Biochemist: This site mixes exposed aromatic and aliphatic side chains with charged ones, so a binder has to cover greasy patches while accommodating the charges beside them. It lies on the B5 domain of the phenylalanine--tRNA ligase beta subunit from Bifidobacterium longum, and the design is an 87-residue minibinder.

Target sequence: PRAKAIHFKASEVARVAGLDVDINRISDILTDIGCTVAGGGNGEFAVTAPSWRPDLNEPCDLVEEIARLVGYDQIPI

Starting binder: MSNEEILALLKIKLKFARRDYRKILKEFKKTEKALKKALKSGASKEYIADLKEDIRRQKRYLRYLMKIIKRLEAAIKIVEAKIAAES

Predicted starting complex, target first:
């Protein structure tokens, strides 16, 4: 079964989470967690969640995942 | 942040990264079983292709999380050494 695409603006990451994450990093993160990512050159994405992530339905769900993976990359040494 | 605060943060991140890894590993094993069953039962070409794509994406995420886990483990060792040197 094919999940419905989530229409997502890169600006939502800054607005919702207060994070400044470039467009390419956002695309990479969403791809890494298993999403299909279309668009993004203009900061607008069509994102389809993988079948094992029925919890990803809204742009805010994607922001939360982006924040989580950004947090894993932030190692304060 | 103090080294003790950094260590606590790193341990929390490691705990969650390991939890995420276990979750996706469980999904990956379920998908592998489903693929084996589908191949034996002669399931549709579309269904088999979907399962193979799921496995590919799950493996990618597993590799990413393992890289993160290894980086966190290494960082923890560094910070622990700094704390030991402070005492």
């Amino acid at each position: 079964p094919r999940a419905k695409a989530i229409h997502f603006k890169a600006s939502e990451v800054a607005r919702v989470a207060g994070l400044d994450v470039d467009i390419n990093r956002i695309s990479d993160i969403l791809t890494d967690i298993g999403c299909t990512v279309a668009g993004g050159g203009n900061g607008e994405f069509a994102v389809t969640a993988p079948s094992w992530r029925p919890d990803l339905n809204e742009p805010c769900d994607l922001v939360e995942e982006i924040a989580r993976l950004v947090g894993y990359d932030q190692i304060p040494i | 942040m103090s080294n003790e605060e950094i260590l606590a943060l790193l341990k929390i991140k490691l705990k969650f990264a390991r939890r995420d890894y276990r979750k996706i590993l469980k999904e990956f094993k379920k998908t592998e079983k489903a693929l084996k069953k589908a191949l034996k039962s002669g399931a549709s070409k579309e269904y088999i292709a979907d399962l193979k794509e799921d496995i590919r994406r799950q493996k990618r995420y597993l590799r990413y999380l393992m890289k993160i886990i290894k980086r966190l483990e290494a960082a923890i060792k560094i910070v622990e050494a700094k704390i030991a040197a402070e005492s």

Structural biologist: All structures and outcomes here are computed, and experiments might show something different. The binder's first helix runs past the target's Tyr72, its second meets the target's Asp32 and Asp73, and both touch the target's Trp52. Each trial edits the incumbent, the best binder so far, and is judged against it.

Biochemist: What comes of glutamate in place of Lys11, lysine in place of Arg57, histidine in place of Arg60 and arginine in place of Lys82?

Structural biologist: Together they are predicted to be neutral, so the incumbent stays. Lys57 keeps arginine's hydrogen bonds to the target's Gly34 backbone and Thr36. His60 trades a salt bridge with the target's Asp32 for a hydrogen bond and packing. The other two positions make little or no contact.

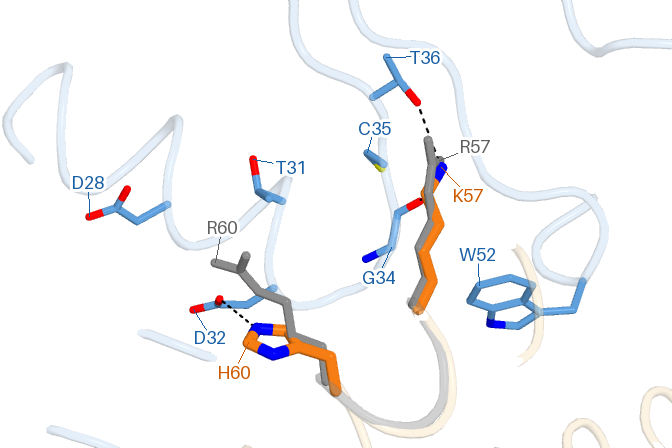
Lysine in place of Arg57 and histidine in place of Arg60, with old side chains gray, new ones orange, and target residues including Asp32, Gly34 and Thr36 blue. Only one of the repeated predictions is pictured each time, with dashes for its possible hydrogen bonds; the discussion ignores those that don't recur across predictions.

Biochemist: And asparagine in place of Lys13, on the first helix?

Structural biologist: That design is predicted to bind better and becomes the incumbent. Lysine hydrogen-bonds to the target's Gly71 backbone, whereas asparagine rests against its Tyr72. The binder's Leu10 and Val79 also gain contacts with the target's Ile75 and Ile77, so the benefit may come partly from repacking.

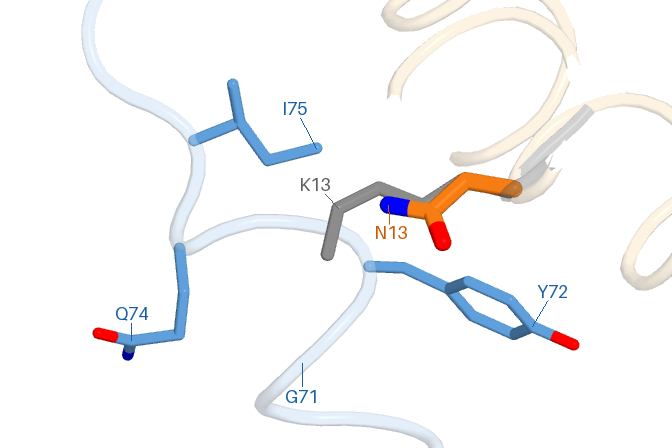
Asparagine in place of Lys13, with target Gly71, Tyr72 and Ile75.

Biochemist: What about histidine in place of Arg71, on the second helix?

Structural biologist: It is expected to hurt slightly and is dropped. Arginine forms a salt bridge with the target's Asp73, while the shorter, mostly uncharged histidine finds no lasting partner. The binder's Asp54 also loses its hydrogen bond to the target's Ser51, which may contribute.

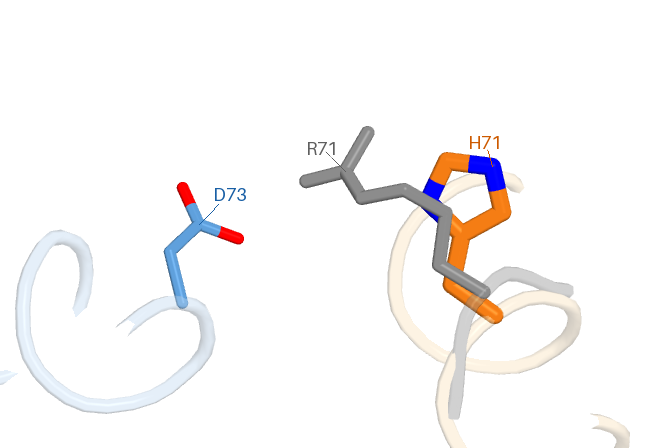
Histidine in place of Arg71, with target Asp73.

Biochemist: Suppose there is threonine in place of Arg60, tryptophan in place of Tyr64, phenylalanine in place of Val79 and serine in place of Lys82?

Structural biologist: The modelled interaction gets far weaker, and none is kept. Thr60 loses the salt bridge to the target's Asp32, Trp64 adds contact with its Ile29, and Phe79 meets its Pro76 instead of Ile77. Ser82 makes no stable contact. The binder's Phe16 and Ala17 also stop packing against the target's Tyr72, but no single edit can be blamed.

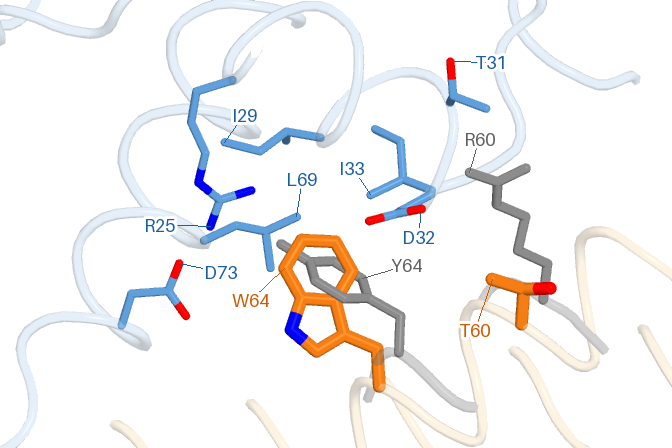
Tryptophan in place of Tyr64 and threonine in place of Arg60, with target Ile29, Asp32 and Leu69.

Biochemist: How does valine in place of Tyr64 fare?

Structural biologist: It is predicted to be slightly beneficial and is carried forward. Valine still touches the target's Asp32 but no longer reaches its Leu69, while the binder's Arg60 gains contact with the target's Thr31. A smaller side chain may let the helix settle a little more comfortably.

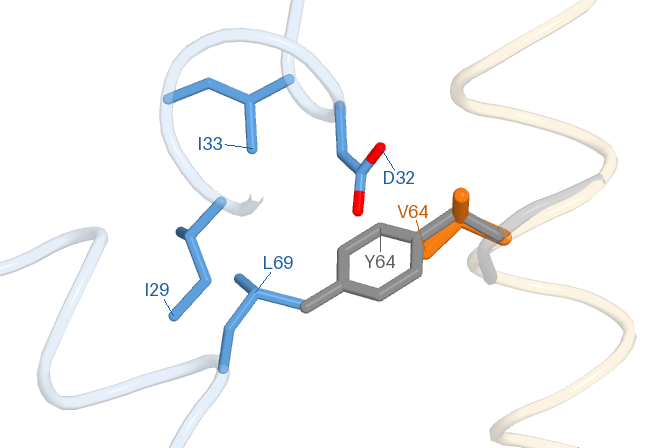
Valine in place of Tyr64, with target Asp32 and Leu69.

Biochemist: And phenylalanine in place of Ile68?

Structural biologist: This edit is predicted to destabilize the complex, so isoleucine stays. Isoleucine touches the target's Tyr72, and the ring adds its Leu69 and Asp73. However, the binder's Ile6, Leu9 and Leu10 all leave the target's Ile75, suggesting that local bulk disturbs packing farther away.

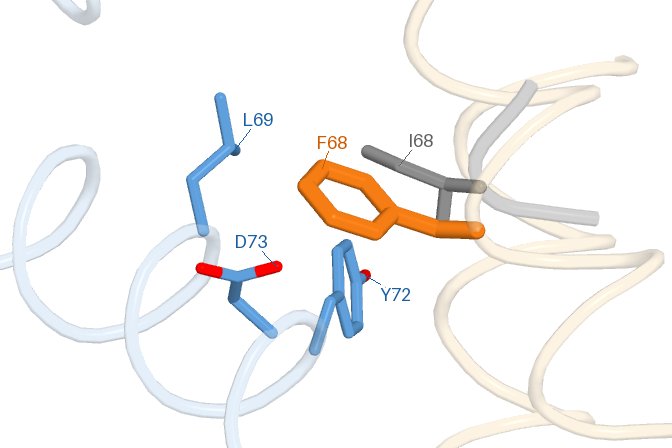
Phenylalanine in place of Ile68, with target Leu69, Tyr72 and Asp73.

Biochemist: What does asparagine in place of Arg71 do?

Structural biologist: Predicted binding is about the same, and the incumbent stands. The salt bridge to the target's Asp73 disappears, while hydrogen bonds appear elsewhere, to its Arg2 and Ile77. That bridge seems dispensable or easily offset.

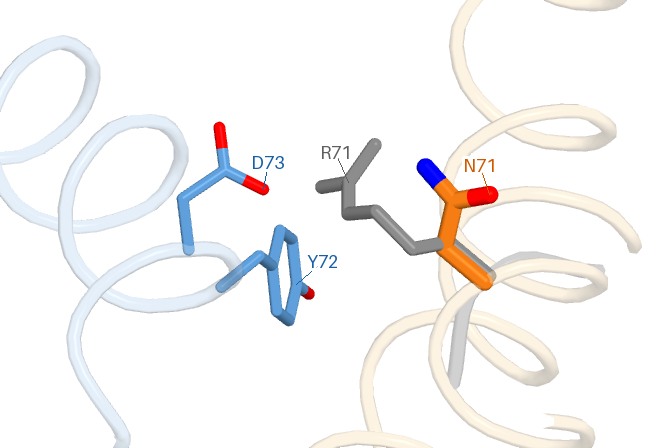
Asparagine in place of Arg71, with target Tyr72 and Asp73.

Biochemist: How about leucine in place of Arg57?

Structural biologist: It is expected neither to help nor to hurt, and arginine stays. Leucine still lies against the target's Gly34, but gives up the hydrogen bonds to that residue and Thr36, along with packing against the target's Trp52. Renewed contact between the binder's Phe16 and the target's Tyr72 may compensate.

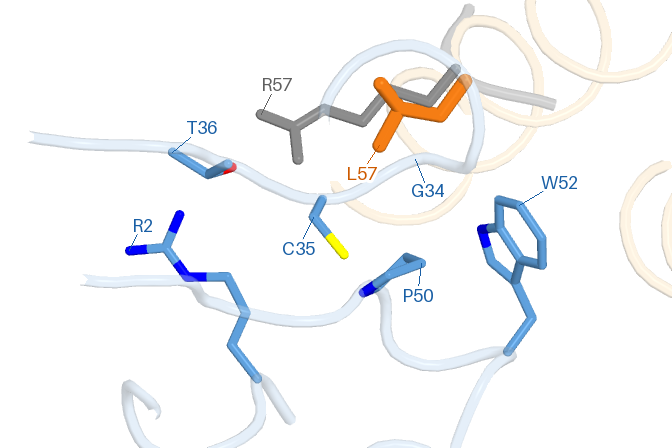
Leucine in place of Arg57, with target Gly34, Thr36 and Trp52.

Biochemist: And tyrosine in place of Asn13?

Structural biologist: The modelled interaction holds about level, so the edit is not kept. Tyrosine preserves contact with the target's Tyr72 and reaches its Ile75, but the binder's Ile6 and Leu9 lose that same isoleucine. It looks like an even exchange.

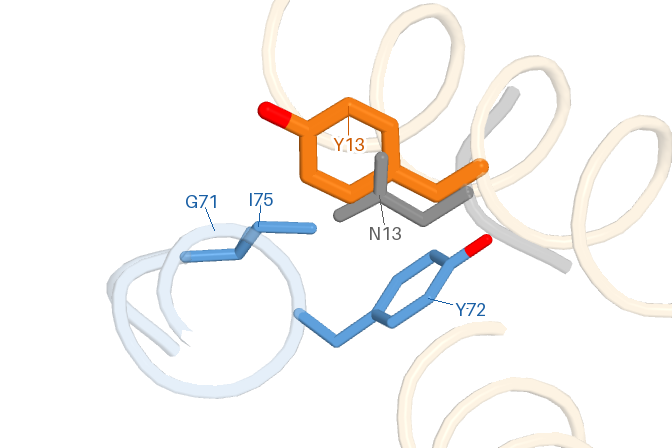
Tyrosine in place of Asn13, with target Tyr72 and Ile75.

Biochemist: What happens with lysine in place of Asn13?

Structural biologist: This reversal is predicted to bind worse and is set aside. Like asparagine, lysine here touches the target's Tyr72, but the binder's Ala17 loses its backbone hydrogen bond to that tyrosine, and Ile6 and Leu9 leave the target's Ile75. Tyr13 incurs those losses too, so perhaps the difference is that lysine offers no replacement packing.

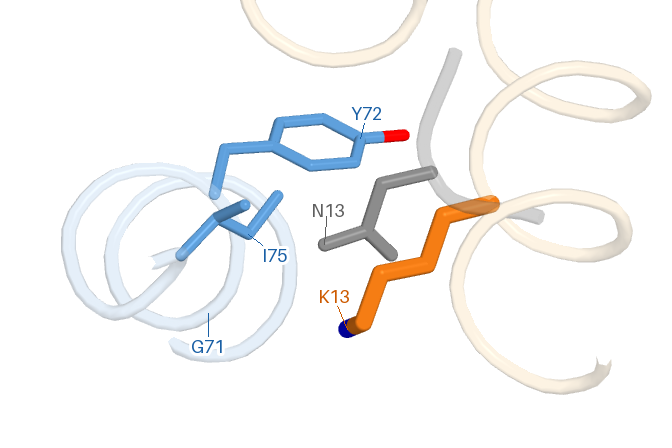
Lysine in place of Asn13, with target Gly71, Tyr72 and Ile75.

Biochemist: What about lysine in place of Asn13, arginine in place of Lys15, histidine in place of Arg60 and lysine in place of Ile68?

Structural biologist: The combination is predicted to stabilize the complex, and all four edits enter the incumbent. Lys68 keeps contact with the target's Tyr72, adds its Leu69 and forms a salt bridge with its Asp73. A hydrocarbon stem with a charged tip suits such a mixed patch, although this trial cannot isolate its contribution. Lys13 again bonds to the target's Gly71 backbone, His60 swaps the salt bridge with the target's Asp32 for a hydrogen bond, and position 15 still has no regular partner.

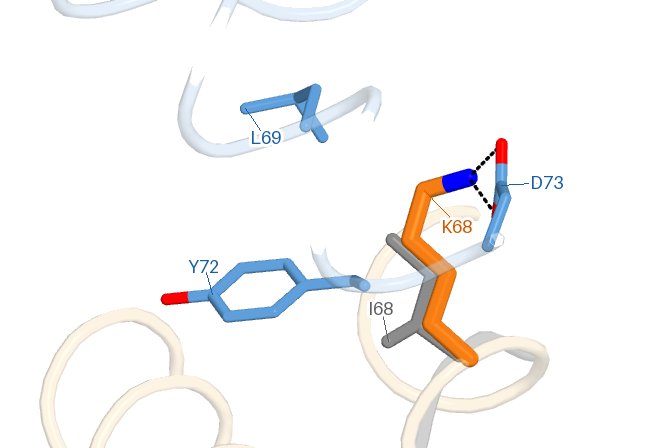
Lysine in place of Ile68, with target Leu69, Tyr72 and Asp73.

Biochemist: And methionine in place of Phe16?

Structural biologist: The edit is predicted to be neutral, and phenylalanine remains. Both side chains lie against the target's Tyr72, and the backbone hydrogen bond to it survives, so an aromatic ring appears optional here.

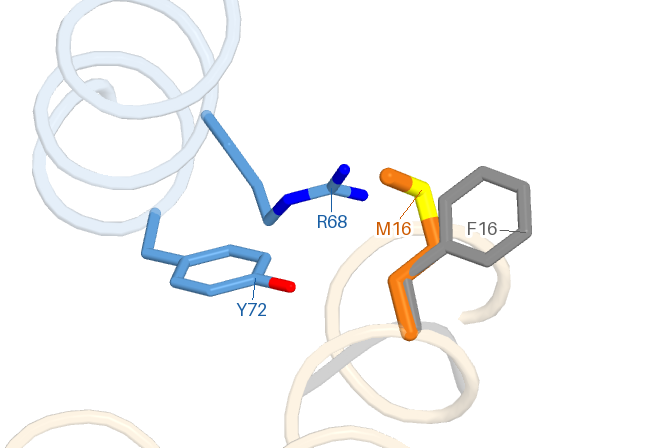
Methionine in place of Phe16, with target Arg68 and Tyr72.

Biochemist: How does leucine in place of Arg71 compare?

Structural biologist: Predicted binding hardly changes, leaving the incumbent in place. Leucine loses the salt bridge to the target's Asp73 and only grazes its Ile75. As with asparagine, this suggests that the charge is not essential.

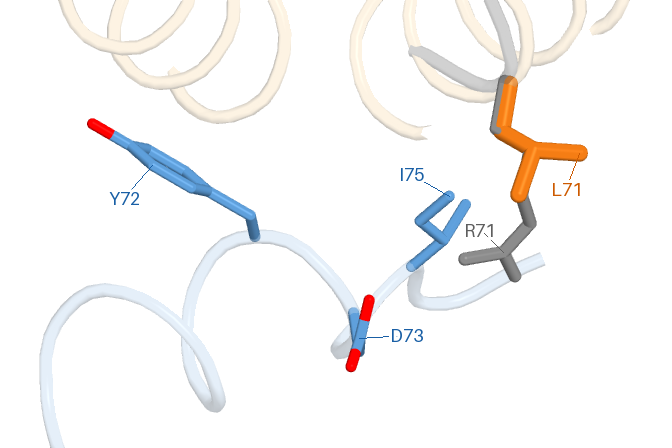
Leucine in place of Arg71, with target Asp73 and Ile75.

Biochemist: What comes of tryptophan in place of Asp20?

Structural biologist: It is predicted to bind about as well and is not adopted. Aspartate forms a salt bridge with the target's Arg68 and a hydrogen bond with its Tyr72. Tryptophan instead lies against the target's Arg53 and Arg68. Aromatic rings often pair well with arginine, which may offset the lost polar contacts.

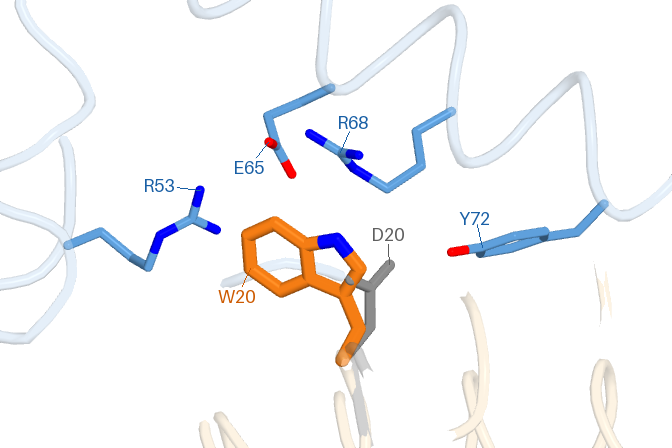
Tryptophan in place of Asp20, with target Arg53, Arg68 and Tyr72.

Biochemist: And tyrosine in place of Ala17?

Structural biologist: That is expected to hurt a great deal, so alanine stays. Alanine sits against the target's Tyr72 and hydrogen-bonds to it through the backbone. Tyrosine reaches the target's Leu69 and Arg68 backbone, but binder positions 16 and 17 both lose their backbone bonds to the target's Tyr72. The large ring probably prevents a close approach.

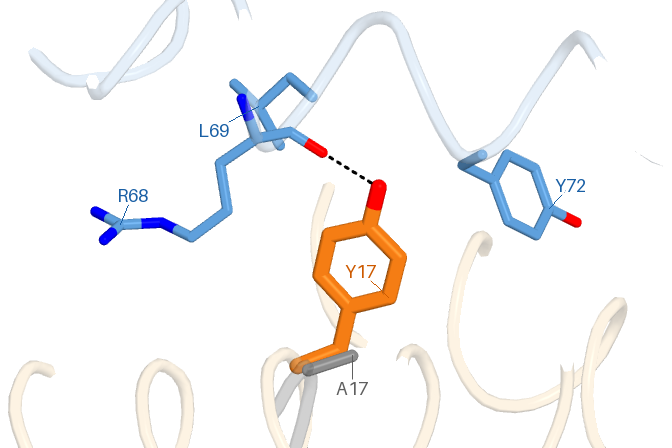
Tyrosine in place of Ala17, with target Arg68, Leu69 and Tyr72.

Biochemist: Suppose there is lysine in place of Arg57, arginine in place of His60, isoleucine in place of Val64 and isoleucine in place of Lys68?

Structural biologist: The modelled interaction gets much weaker, and the incumbent holds. Ile68 loses the target's Asp73 and Leu69, and Lys57 loses its Trp52. Arg60 restores the salt bridge to the target's Asp32, which Ile64 touches as valine does. Removing Lys68 is a plausible cause, but the edits cannot be separated.

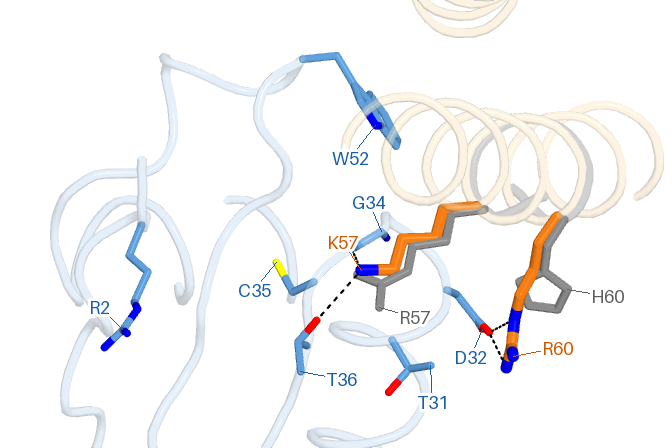
Lysine in place of Arg57 and arginine in place of His60, with target Asp32, Gly34 and Trp52.

Biochemist: What about lysine in place of Arg15, arginine in place of His60, glutamate in place of Tyr61 and lysine in place of Ala84?

Structural biologist: The set is predicted to be strongly deleterious and is discarded. The binder cannot be placed reliably, so there are no new contacts to interpret. In the incumbent, Tyr61 covers the target's Asp32 and Ile33. Glutamate might sacrifice that packing and repel the aspartate, but this is conjecture.

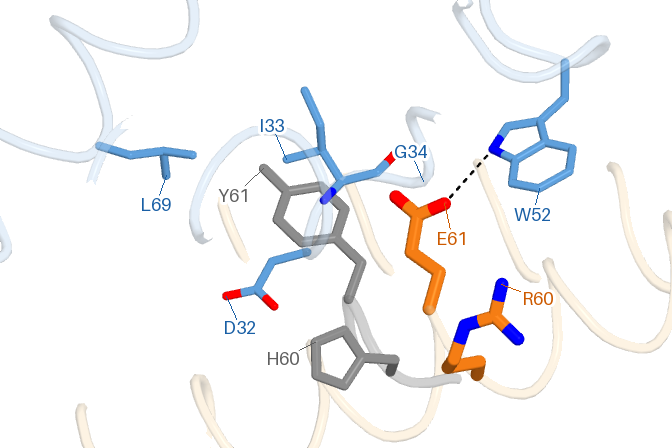
Glutamate in place of Tyr61 and arginine in place of His60, with target Asp32 and Ile33.

Biochemist: And tyrosine in place of Arg71?

Structural biologist: It is predicted to bind worse, so arginine remains. The salt bridge to the target's Asp73 and packing against its Ile75 give way to glancing contacts. Since asparagine and leucine are tolerated while histidine is slightly unfavorable, a poorly fitting ring seems a likelier cause than the lost charge.

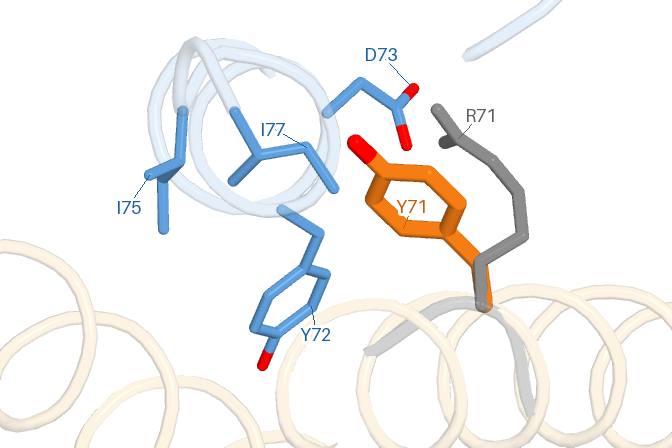
Tyrosine in place of Arg71, with target Tyr72, Asp73, Ile75 and Ile77.

Biochemist: Which design comes out best overall?

Structural biologist: The one with arginine in place of Lys15, histidine in place of Arg60, valine in place of Tyr64 and lysine in place of Ile68, with position 13 back to lysine. It is predicted to bind far better than the start, with a confidently modelled interface.

Final binder: MSNEEILALLKIKLRFARRDYRKILKEFKKTEKALKKALKSGASKEYIADLKEDIRRQKHYLRVLMKKIKRLEAAIKIVEAKIAAES

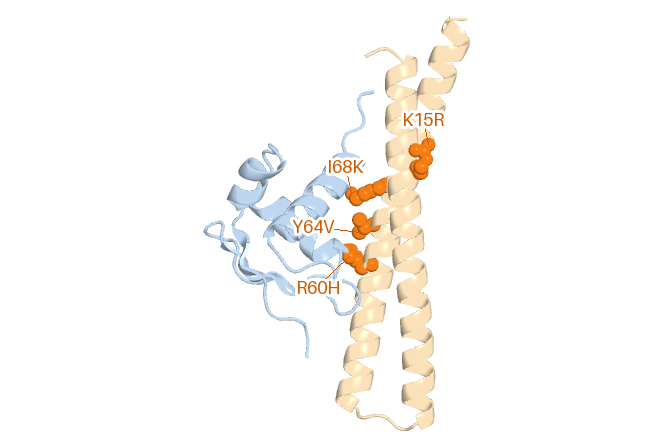
The whole final complex, with the target pale blue, the binder pale orange and side chains that differ from the start as orange spheres.

Biochemist: So what does this target want from a binder?

Structural biologist: The predictions favor a close fit around the target's Tyr72, using a small binder residue at 17, phenylalanine or methionine at 16, and aspartate or tryptophan at 20 to meet the target's Arg68. The binder's Ile24, Glu27, Asp54 and Gln58 surround the target's Trp52, while nonpolar side chains at 6, 10, 72, 75 and 78 cover its Ile75 to Ile77, though no trial varies these positions.

Facing the target's Asp32 and Asp73, the preferred binder combination is histidine at 60, tyrosine at 61, a compact valine at 64 and lysine at 68, which offers both packing and charge. Positions 57 and 71 can each lose their charge at little predicted cost. The predictions discourage aromatic rings at 17, 68 and 71 and, less certainly, an acid at 61. They favor side chains that suit their own patch while leaving the packing along the rest of both helices intact.